# Nanobody against RuvA from a Cloacimonadota bacterium

Target, RuvA: MVDYVKGKIVHKSPTSVVVEIGGFGIKVNIPISTSESIGNEGEGVKLLTFITIKNEELNLYGFATLNEKELFRKLVSVQGIGAKTALRILSETLVETFERAVVEEDMNTLTSIHGIGPKTAKRIMFELKEEIKEALPIAQIPPIKKEAISGLVSLGFKATKARELVERVLKEKKIDTLEELIKETLKGV

Starting nanobody, 118 residues: QVQLVESGGGLVQAGGSLRLSCVVSGSVFRVLVMGWYRQAPGKQRELVAAIFSDGGTKYVDSVKGRFTISKDNAKKTVYLQMNSLKPEDTADYFCNLLQRDDGLVAVWGQGTQVTVSS

In silico complex, binder last:
């Protein structure tokens, strides 16, 4: 729905930012680590976003990196973990540290996070360990890369060739949209 | 449901011209690219020409300067004008589109045969 926001920072706190886009001020909830990594009021920002609906309210969450956004998405899928707890996890631990703790079943690291007890830590490990192991760090693939590869495969390219073509374009150029990625990739065929 | 129907194929002498048409019917959403592909007997299907949503085009080297892809949005039709045809251009020609729905999905036509005799 809303994959990212890009605009001017008009208000910033440790846990939120208001981004002005075309005359609208959009409140985005962010981890403390993200607040520390973006600029100040008056400066531009781009945040990768995730929307939730809770109690008939739309809430927008924002992140500086794809790894943070993807971990947030995984965390909110776990029973007993809401968006506030997921933001706390991202604020209190690095993505790498958290994912390592899940894979290695490091109860001490997981339960050191405020709001995560042994029961919740075990559920996180049970539900996420295999997904995290599959995602571990050989390929930090942006969502548009995966979609573009799949699109080229549907056009009849072999998966290995499709990946090679898309990766070559992404290595050479900074591309933010699926449409531009498909266009640039097909130009190099 | 989207359907693509190609027409305009046939037999033509080397040096001649043909114009292929691809009519799109049904509900079409966010189309990123439309294109023509061809498949000669015993060969893999290959891209011939593409037209992007911004109007930009791509041609493979073997047809550059001879083929022109275009579209008519009012008629929901994509054309491939093929000039200076060679026997090597003999193939089944397929129209497709790549649309964005819940992911990218290609839709293919049934194909139209082009035969270039010497």
């Amino acid at each position: 729905m809303v994959d990212y926001v890009k605009g001017k920072i008009v208000h910033k706190s440790p846990t939120s930012v208001v981004v002005e886009i075309g005359g609208f001020g959009i409140k985005v909830n962010i981890p403390i680590s993200t607040s520390e990594s973006i600029g100040n009021e008056g400066e531009g920002v781009k945040l990768l976003t995730f929307i939730t609906i809770k109690n008939e309210e739309l809430n927008l969450y924002g992140f500086a990196t794809l790894n943070e956004k993807e971990l947030f998405r995984k965390l909110v899928s776990v029973q007993g973990i809401g968006a506030k707890t997921a933001l706390r996890i991202l604020s209190e631990t690095l993505v790498e540290t958290f994912e390592r703790a899940v894979v290695e079943e490091d109860m001490n690291t997981l339960t050191s996070i405020h709001g995560i007890g042994p029961k919740t830590a075990k559920r996180i490990m049970f539900e996420l360990k295999e997904e995290i192991k599959e995602a571990l760090p050989i390929a930090q693939i942006p969502p548009i890369k995966k979609e573009a590869i799949s699109g080229l495969v549907s056009l009849g390219f072999k998966a290995t060739k499709a990946r090679e073509l898309v990766e070559r374009v992404l290595k050479e150029k900074k591309i933010d949209t699926l449409e531009e990625l498909i266009k640039e990739t097909l130009k190099g065929v | 449901q989207v359907q693509l129907v190609e027409s305009g194929g046939g037999l033509v002498q080397a040096g001649g011209s043909l114009r292929l048409s691809c009519v799109v019917s049904g509900s079409v959403f966010r189309v990123l690219v439309m294109g023509w592909y061809r498949q000669a007997p015993g060969k893999q299907r290959e891209l011939v020409a593409a037209i992007f949503s911004d109007g930009g085009t791509k041609y493979v080297d073997s047809v550059k300067g001879r083929f022109t892809i275009s579209k008519d949005n009012a008629k929901k039709t994509v054309y491939l004008q093929m000039n200076s045809l060679k026997p090597e251009d003999t193939a089944d020609y397929f129209c497709n589109l790549l649309q964005r729905d819940d992911g990218l999905v290609a839709v293919w036509g049934q194909g139209t045969q082009v035969t270039v005799s010497s």

## The site

The target is the Holliday junction branch migration complex subunit RuvA, a DNA-junction-binding protein; the sequence shown may be a single domain of it. The binding changes are predictions: a computer model built the complexes and judged their interfaces, and nothing here was measured. Residues are numbered sequentially along each chain.

The site is mostly helical. Leu155, Leu178, Ile182 and Leu186 of the target offer a greasy surface, with acids (Glu36, Glu147, Glu179) and lysines (Lys183, Lys187) around it. In the starting model, the binder's Leu32, Val33, Phe52, Leu98 and Leu104 covered the greasy part. Its Asp54 formed a salt bridge with Lys183, its Arg100 formed one with Glu147, and its Trp108 hydrogen-bonded to the backbone of Ser154.

## Around Leu186 and Ile182

The first candidate carried Val33 to Glu, in CDR1. With this edit, the binder was predicted to grip the target far worse, and the baseline stayed as it was. Val33 had packed on the target's Leu186; with Glu there, the model offered no pose reliable enough to read. A likely reason is that a charged side chain is poorly suited to a greasy contact.

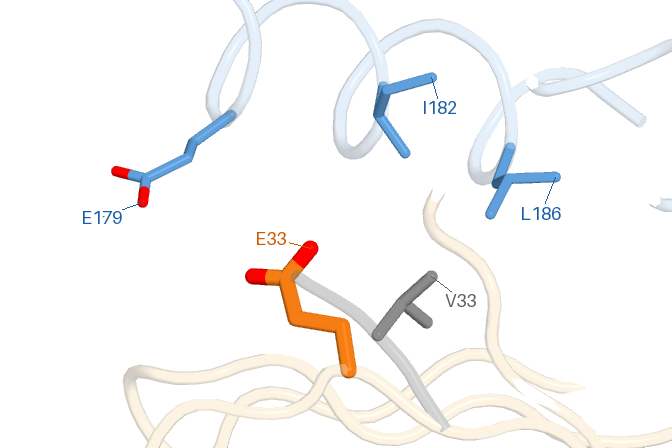
Close-up of Val33 to Glu, old side chain gray and new one orange, with the target's Glu179, Ile182 and Leu186 in blue. Here and below, any dashes link polar atoms that lie close in one sampled model; the discussion ignores those that don't recur across predictions.

The next edit was Asp102 to Gly, in CDR3. For this variant, we'd expect binding to be about on par with the baseline's, and the edit was not carried forward. Neither Asp102 nor Gly102 made a steady contact with the target, which fits the small effect.

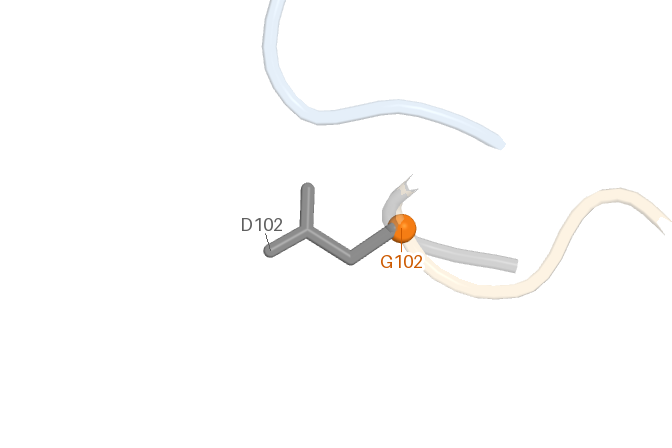
Close-up of Asp102 to Gly, where no target residue is close enough to be drawn.

Phe52 to Asp followed, in CDR2. Once this edit was considered, binding was expected to decrease greatly relative to the baseline, which was kept. Phe52 had packed on the target's Lys183 and Leu186, and no trustworthy pose came back for Asp52. A small acid might attract the lysine, but it probably cannot replace the greasy surface of the ring.

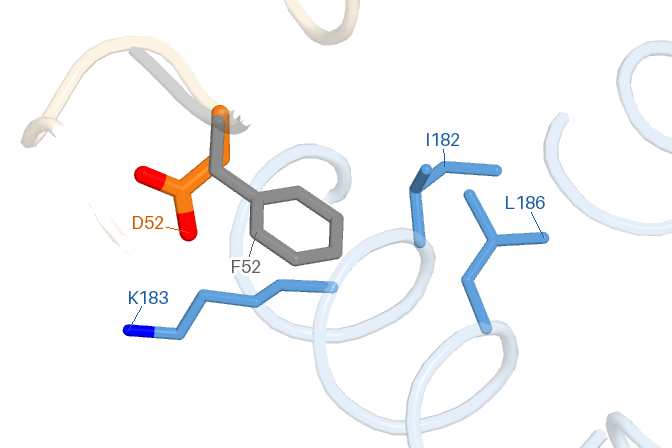
Close-up of Phe52 to Asp, with the target's Ile182, Lys183 and Leu186 drawn.

Another candidate had Leu32 to Gly, in CDR1. As a result of this edit, affinity toward the target was predicted to be lost, and the baseline stood. Leu32 had packed on the target's Leu178, Glu179 and Ile182. The model was not confident about where the variant sat, but glycine has no side chain with which to cover those residues.

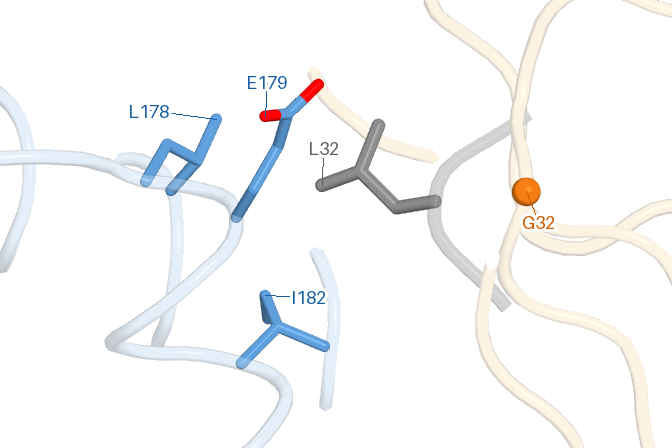
Close-up of Leu32 to Gly, with the target's Leu178, Glu179 and Ile182 drawn.

## The CDR2 edge and the tip of CDR3

One candidate combined three edits: Lys58 to His in CDR2, and Gln99 to Arg and Asp101 to Leu in CDR3. With all three, the binder was predicted to grip the target better, and it became the baseline. Lys58 had packed on the target's Lys187 and hydrogen-bonded to the backbone of Lys187 and Val189. His58 kept the packing and bonded to the backbone of Leu186 instead.

Gln99 and Asp101 had made no steady contact; Arg99 now came lightly against Glu36 and Ser37, and Leu101 against Ser37 and Thr65. The pose also shifted. Arg30 gained a salt bridge with Glu68 and Asp102 packed on Thr65, while Leu32 lost Ile182 and Leu98 lost Gly151. Easing the repulsion between two lysines may have helped, but the edits came together and none can be credited alone.

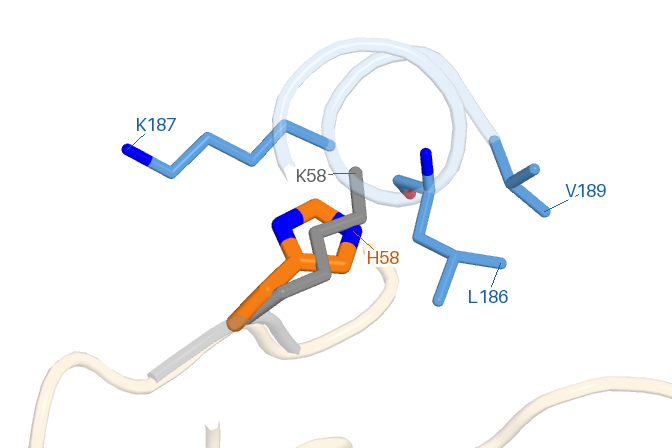
Close-up of Lys58 to His, with the target's Leu186, Lys187 and Val189 drawn.

On that baseline, Arg100 was changed to Tyr, in CDR3. For this variant, we'd expect binding to be stronger than the baseline's, so Tyr100 was carried forward. Arg100 had packed on the target's Leu94 and Leu178 and formed salt bridges with Glu96 and Glu147. Tyr100 kept the packing but not the salt bridges. Elsewhere, His58 gained a hydrogen bond to the backbone of Lys187 and Arg99 a salt bridge with Glu36, while Asp102 lost Thr65. Those gains may have offset the lost charge pairs, though the contacts do not settle it.

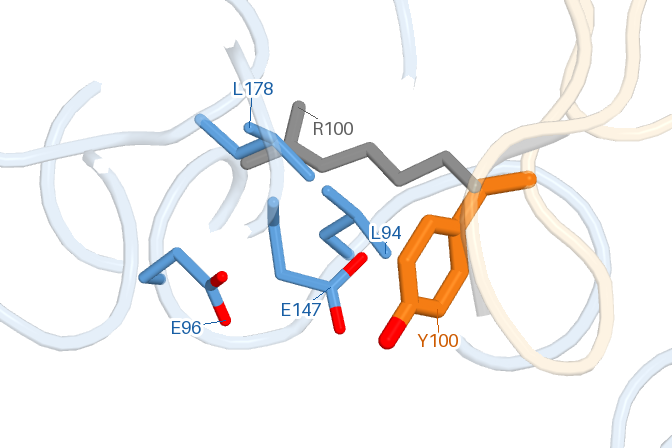
Close-up of Arg100 to Tyr, with the target's Leu94, Glu96, Glu147 and Leu178 drawn.

## The Leu155 and Ile182 contact

Leu98 to Asn came next, in CDR3. Once this edit was considered, binding was expected to fall far below the baseline, which was retained. Leu98 had packed on the target's Leu155 and Ile182, and the Asn98 model was too uncertain to interpret. A polar amide is probably a poor partner for two greasy side chains.

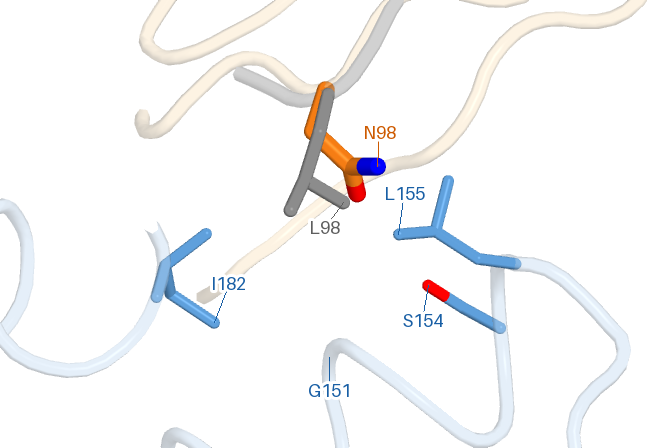
Close-up of Leu98 to Asn, with the target's Gly151, Ser154, Leu155 and Ile182 drawn.

At the same position, Leu98 to Gln was also tried. As a result of this edit, much of the affinity toward the target was predicted to be lost, and the baseline did not change. The same packing on Leu155 and Ile182 was at stake, and again no dependable pose emerged. Gln is longer than Asn but carries the same polar amide, so added length did not appear to compensate for polarity.

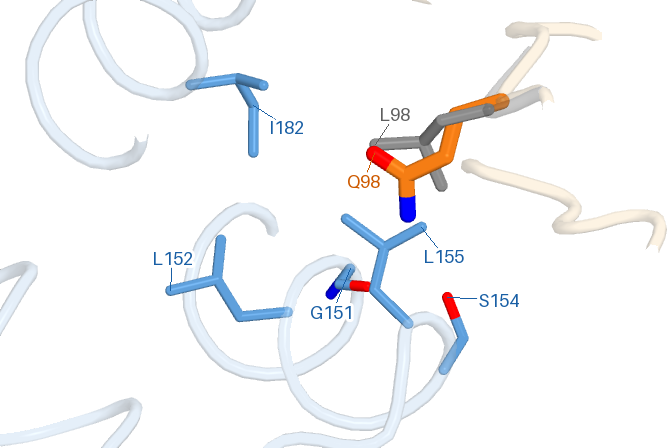
Close-up of Leu98 to Gln, with the target's Gly151, Leu152, Ser154, Leu155 and Ile182 drawn.

Val33 to Trp returned to CDR1. With this edit, the binder was predicted to grip the target far worse, and Val33 was kept. Val33 still packed on the target's Leu186, and the Trp33 pose could not be trusted. Trp is greasy but much larger than Val, so limited room is a plausible reason.

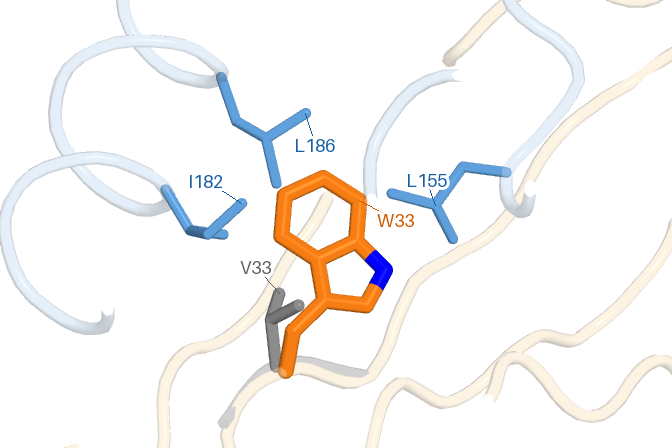
Close-up of Val33 to Trp, with the target's Leu155, Ile182 and Leu186 drawn.

## The Glu36 side and the CDR1 arm

The next candidate had Leu101 to Gly, in CDR3. For this variant, we'd expect binding to be weaker than the baseline's, so Leu101 remained. Leu101 had packed on the target's Glu36, and Gly101 touched nothing steadily. Tyr37 also lost Leu155, and His58 lost both its packing on Leu186 and its hydrogen bond to the backbone of Lys187. Losing the side chain probably cost contact at the tip of the loop.

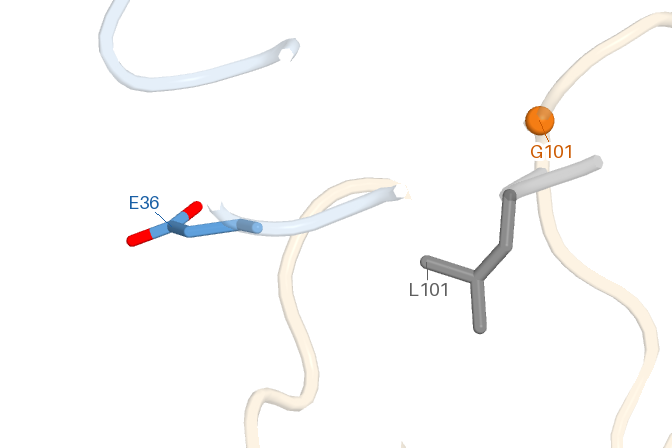
Close-up of Leu101 to Gly, with the target's Glu36 drawn.

Three edits then came together: Arg30 to Phe in CDR1, Phe52 to Tyr in CDR2 and Asp102 to Glu in CDR3. Once they were considered, binding was expected to decrease greatly relative to the baseline, and none was kept. Arg30 had packed on the target's Ser33 and Leu94 and hydrogen-bonded to the backbone of Leu90; Phe30 packed on Ser33, Ser91, Thr93 and Leu94 without that bond.

Phe52 had packed on Lys183, Leu186 and Lys187. Tyr52 kept only Lys183, adding a hydrogen bond to its backbone. Residue 102 made only slight contact, first with Ser37 and then with Ala64. Phe29 gained Ser33 and Leu32 gained Leu178, but His58 lost its bonds to the backbone of Lys187 and Val189, and Arg99 its salt bridge with Glu36. The lost polar contacts may explain the drop, but the blame cannot be divided among the edits.

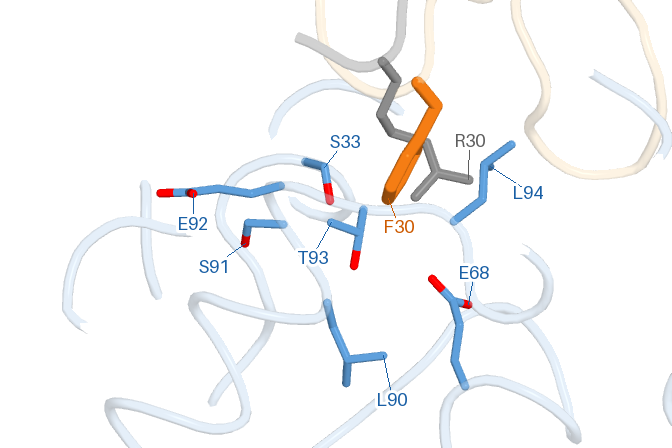
Close-up of Arg30 to Phe, with the target's Ser33, Glu68, Leu90, Ser91, Glu92, Thr93 and Leu94 drawn.

Arg30 to Gly tested that position alone. As a result of this edit, affinity toward the target was predicted to be lost, and Arg30 stayed. Its packing on Ser33 and Leu94 and its bond to the backbone of Leu90 disappeared. The pose shifted, Phe29 lost Ile32, Arg99 lost Glu36 and Tyr100 lost Leu94. Glycine has neither the reach nor the charge of arginine, which probably matters here.

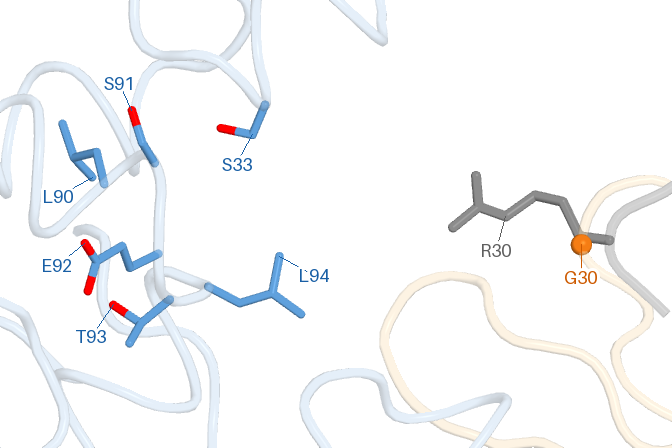
Close-up of Arg30 to Gly, with the target's Ser33, Leu90, Ser91, Glu92, Thr93 and Leu94 drawn.

Asn96 to Trp sat at the start of CDR3. With this edit, the binder was predicted to grip the target worse, and the baseline held. Asn96 had only grazed the target's Leu155, whereas Trp96 packed on it. Leu32 gained Leu178, Leu98 gained Gly151, and the backbone of Ser53 hydrogen-bonded to Glu179. Against that, Phe29 lost Ile32, Phe52 lost Lys187, and His58 lost its bond to the backbone of Lys187. The bulky ring may have disturbed its neighbors more than it helped.

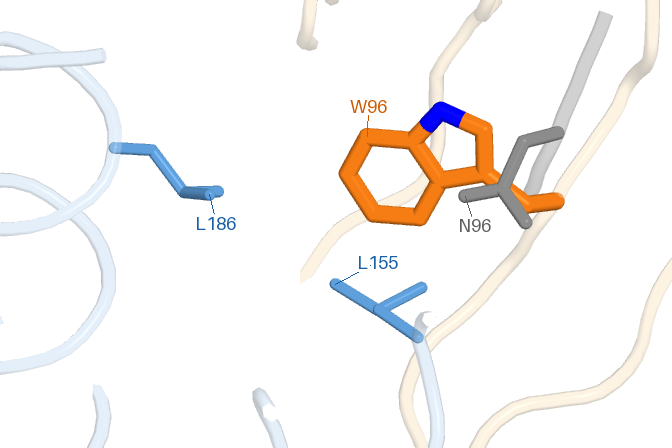
Close-up of Asn96 to Trp, with the target's Leu155 and Leu186 drawn.

Another triple candidate joined Phe29 to Trp in CDR1 with Arg99 to Lys and Leu101 to Pro in CDR3. For this variant, we'd expect binding to be far weaker than the baseline's, which was kept. Phe29 had packed on the target's Ile32 and Glu92, Arg99 had formed a salt bridge with Glu36, and Leu101 had packed on Glu36. None of the replacements made a steady contact. Phe52 also lost Lys187, and His58 its bond to that residue's backbone. The combined loss of contact fits the result, but not one edit's share of it.

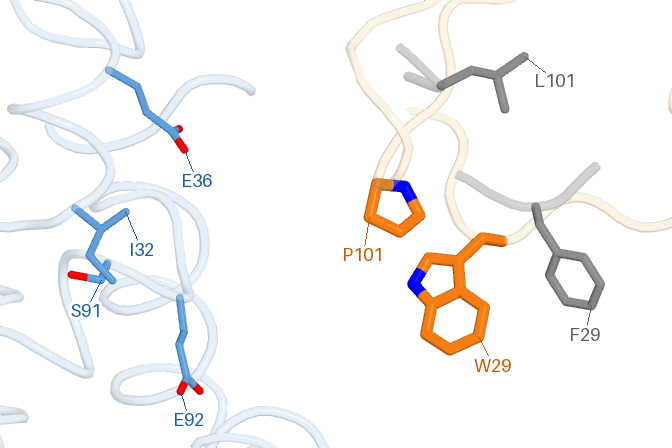
Close-up of Phe29 to Trp and Leu101 to Pro, with the target's Ile32, Glu36, Ser91 and Glu92 drawn.

## CDR1 and the greasy center

Leu32 to Phe revisited the middle of CDR1. Once this edit was considered, binding was expected to increase relative to the baseline, and Phe32 was carried forward. In the baseline Leu32 had packed only on the target's Glu179; Phe32 packed on Leu94, Leu178, Glu179 and Ile182. Tyr100 also gained a hydrogen bond to Glu147. The larger aromatic side chain probably covered more of the greasy surface.

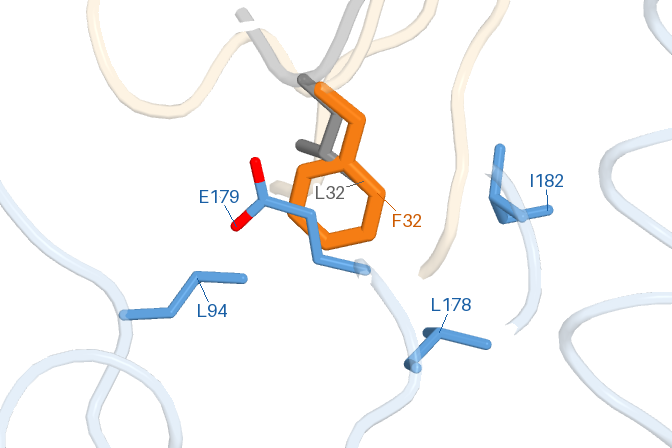
Close-up of Leu32 to Phe, with the target's Leu94, Leu178, Glu179 and Ile182 drawn.

Beside it, Val31 was changed to Ser. As a result of this edit, affinity toward the target was predicted to be lost, and Val31 was retained. Val31 had made only a marginal contact with the target's Glu179, and Ser31 made no steady one. So small a change in contact does not really explain the drop.

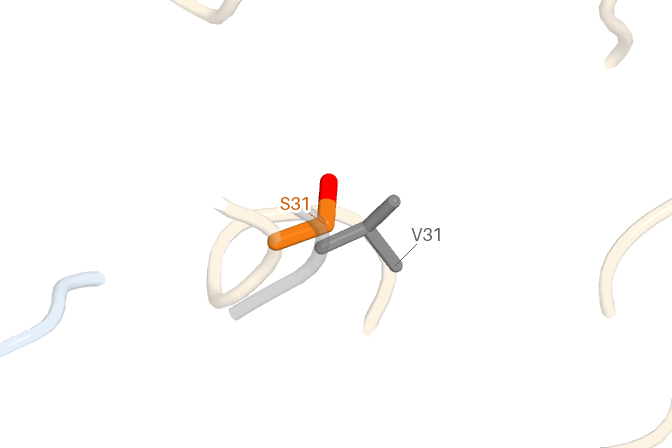
Close-up of Val31 to Ser, where no target residue is close enough to be drawn.

In CDR2, Phe52 to Gln was tried next. With this edit, the binder was predicted to grip the target far worse, and Phe52 stayed. The ring had packed on the target's Lys183, Leu186 and Lys187; Gln52 kept only Lys183. Tyr37 lost Leu155, and His58 its bond to the backbone of Val189. A polar, non-aromatic side chain probably covers Leu186 poorly.

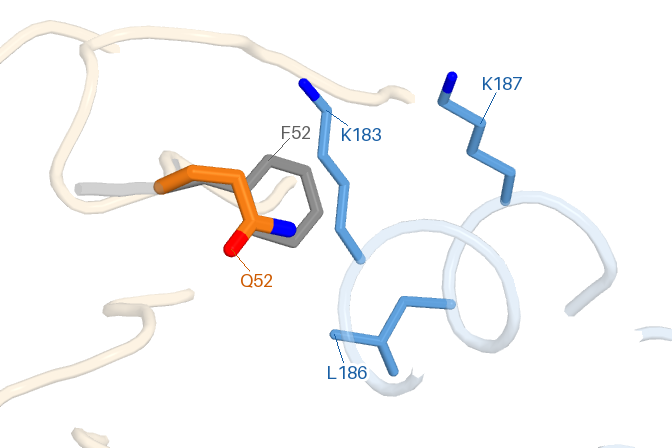
Close-up of Phe52 to Gln, with the target's Lys183, Leu186 and Lys187 drawn.

Leu104 to Ala trimmed a side chain in CDR3. For this variant, we'd expect binding to be weaker than the baseline's, so Leu104 was kept. Leu104 had packed on the target's Gly151, Leu178 and Ile182, while Ala104 made only light contact in that area. Leu98 gained Gly151, and Ala106 gained packing on Leu155 and a backbone hydrogen bond to Ser154, but Tyr100 lost its bond to Glu147. Alanine is probably too small to fill the space.

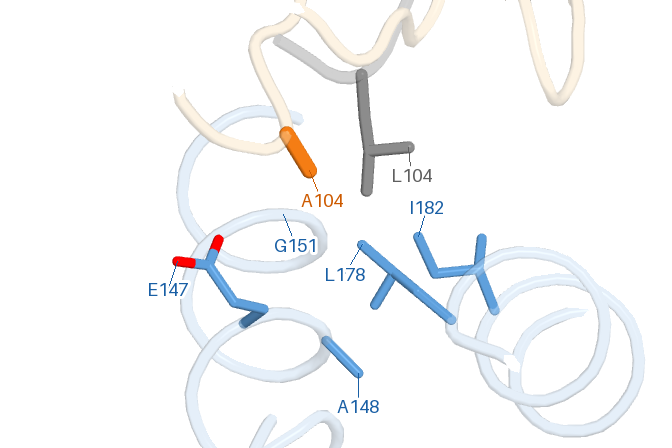
Close-up of Leu104 to Ala, with the target's Glu147, Ala148, Gly151, Leu178 and Ile182 drawn.

## The final binder

The best design was the one with Phe32, His58, Arg99, Tyr100 and Leu101. It was predicted to bind far better than the starting nanobody, with moderate confidence in its modeled interface.

Final nanobody: QVQLVESGGGLVQAGGSLRLSCVVSGSVFRVFVMGWYRQAPGKQRELVAAIFSDGGTHYVDSVKGRFTISKDNAKKTVYLQMNSLKPEDTADYFCNLLRYLDGLVAVWGQGTQVTVSS

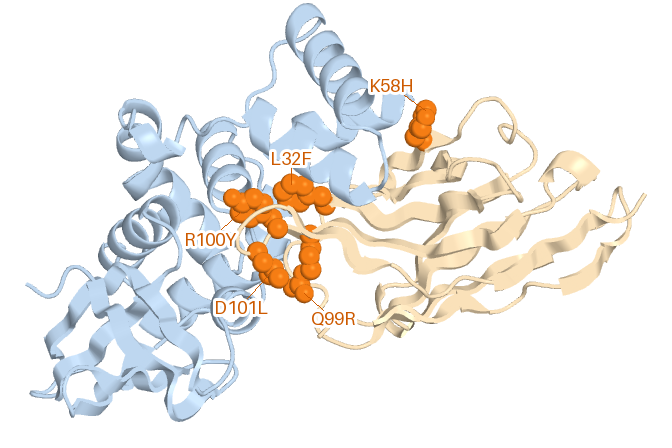
The whole final complex, target pale blue and binder pale orange, with the side chains that differ from the start as orange spheres.

## What this target wants from a binder

The predictions favor a greasy center with well-matched sizes. Position 33 wants a small, greasy side chain such as Val, since both Glu and Trp did badly against Leu186. Position 52 wants Phe: Asp and Gln were each much worse, while Tyr was tried only alongside other edits. Position 98 wants Leu rather than a polar amide, and position 104 favors Leu over Ala. At position 32, Phe was preferred to Leu, and Gly was worse than Leu.

Around that center, Arg30 is worth keeping over Gly, and probably over Phe, though Phe was never tested alone. Tyr100 was favored over Arg even without the salt bridges. Leu101 was better than Gly. His58 and Arg99 arrived together with Leu101, so their separate value is uncertain, but both made polar contacts in the final model: His58 with the backbone of Leu186, Lys187 and Val189, and Arg99 with Glu36.

What to avoid is charge or polarity against Leu155, Ile182 and Leu186, excess bulk at positions 33 and 96, and glycine where a side chain reaches the target. Val31 also seems worth keeping, for reasons the contacts do not show. Position 102 tolerated Gly in the starting design, so it looks like a freer place to vary.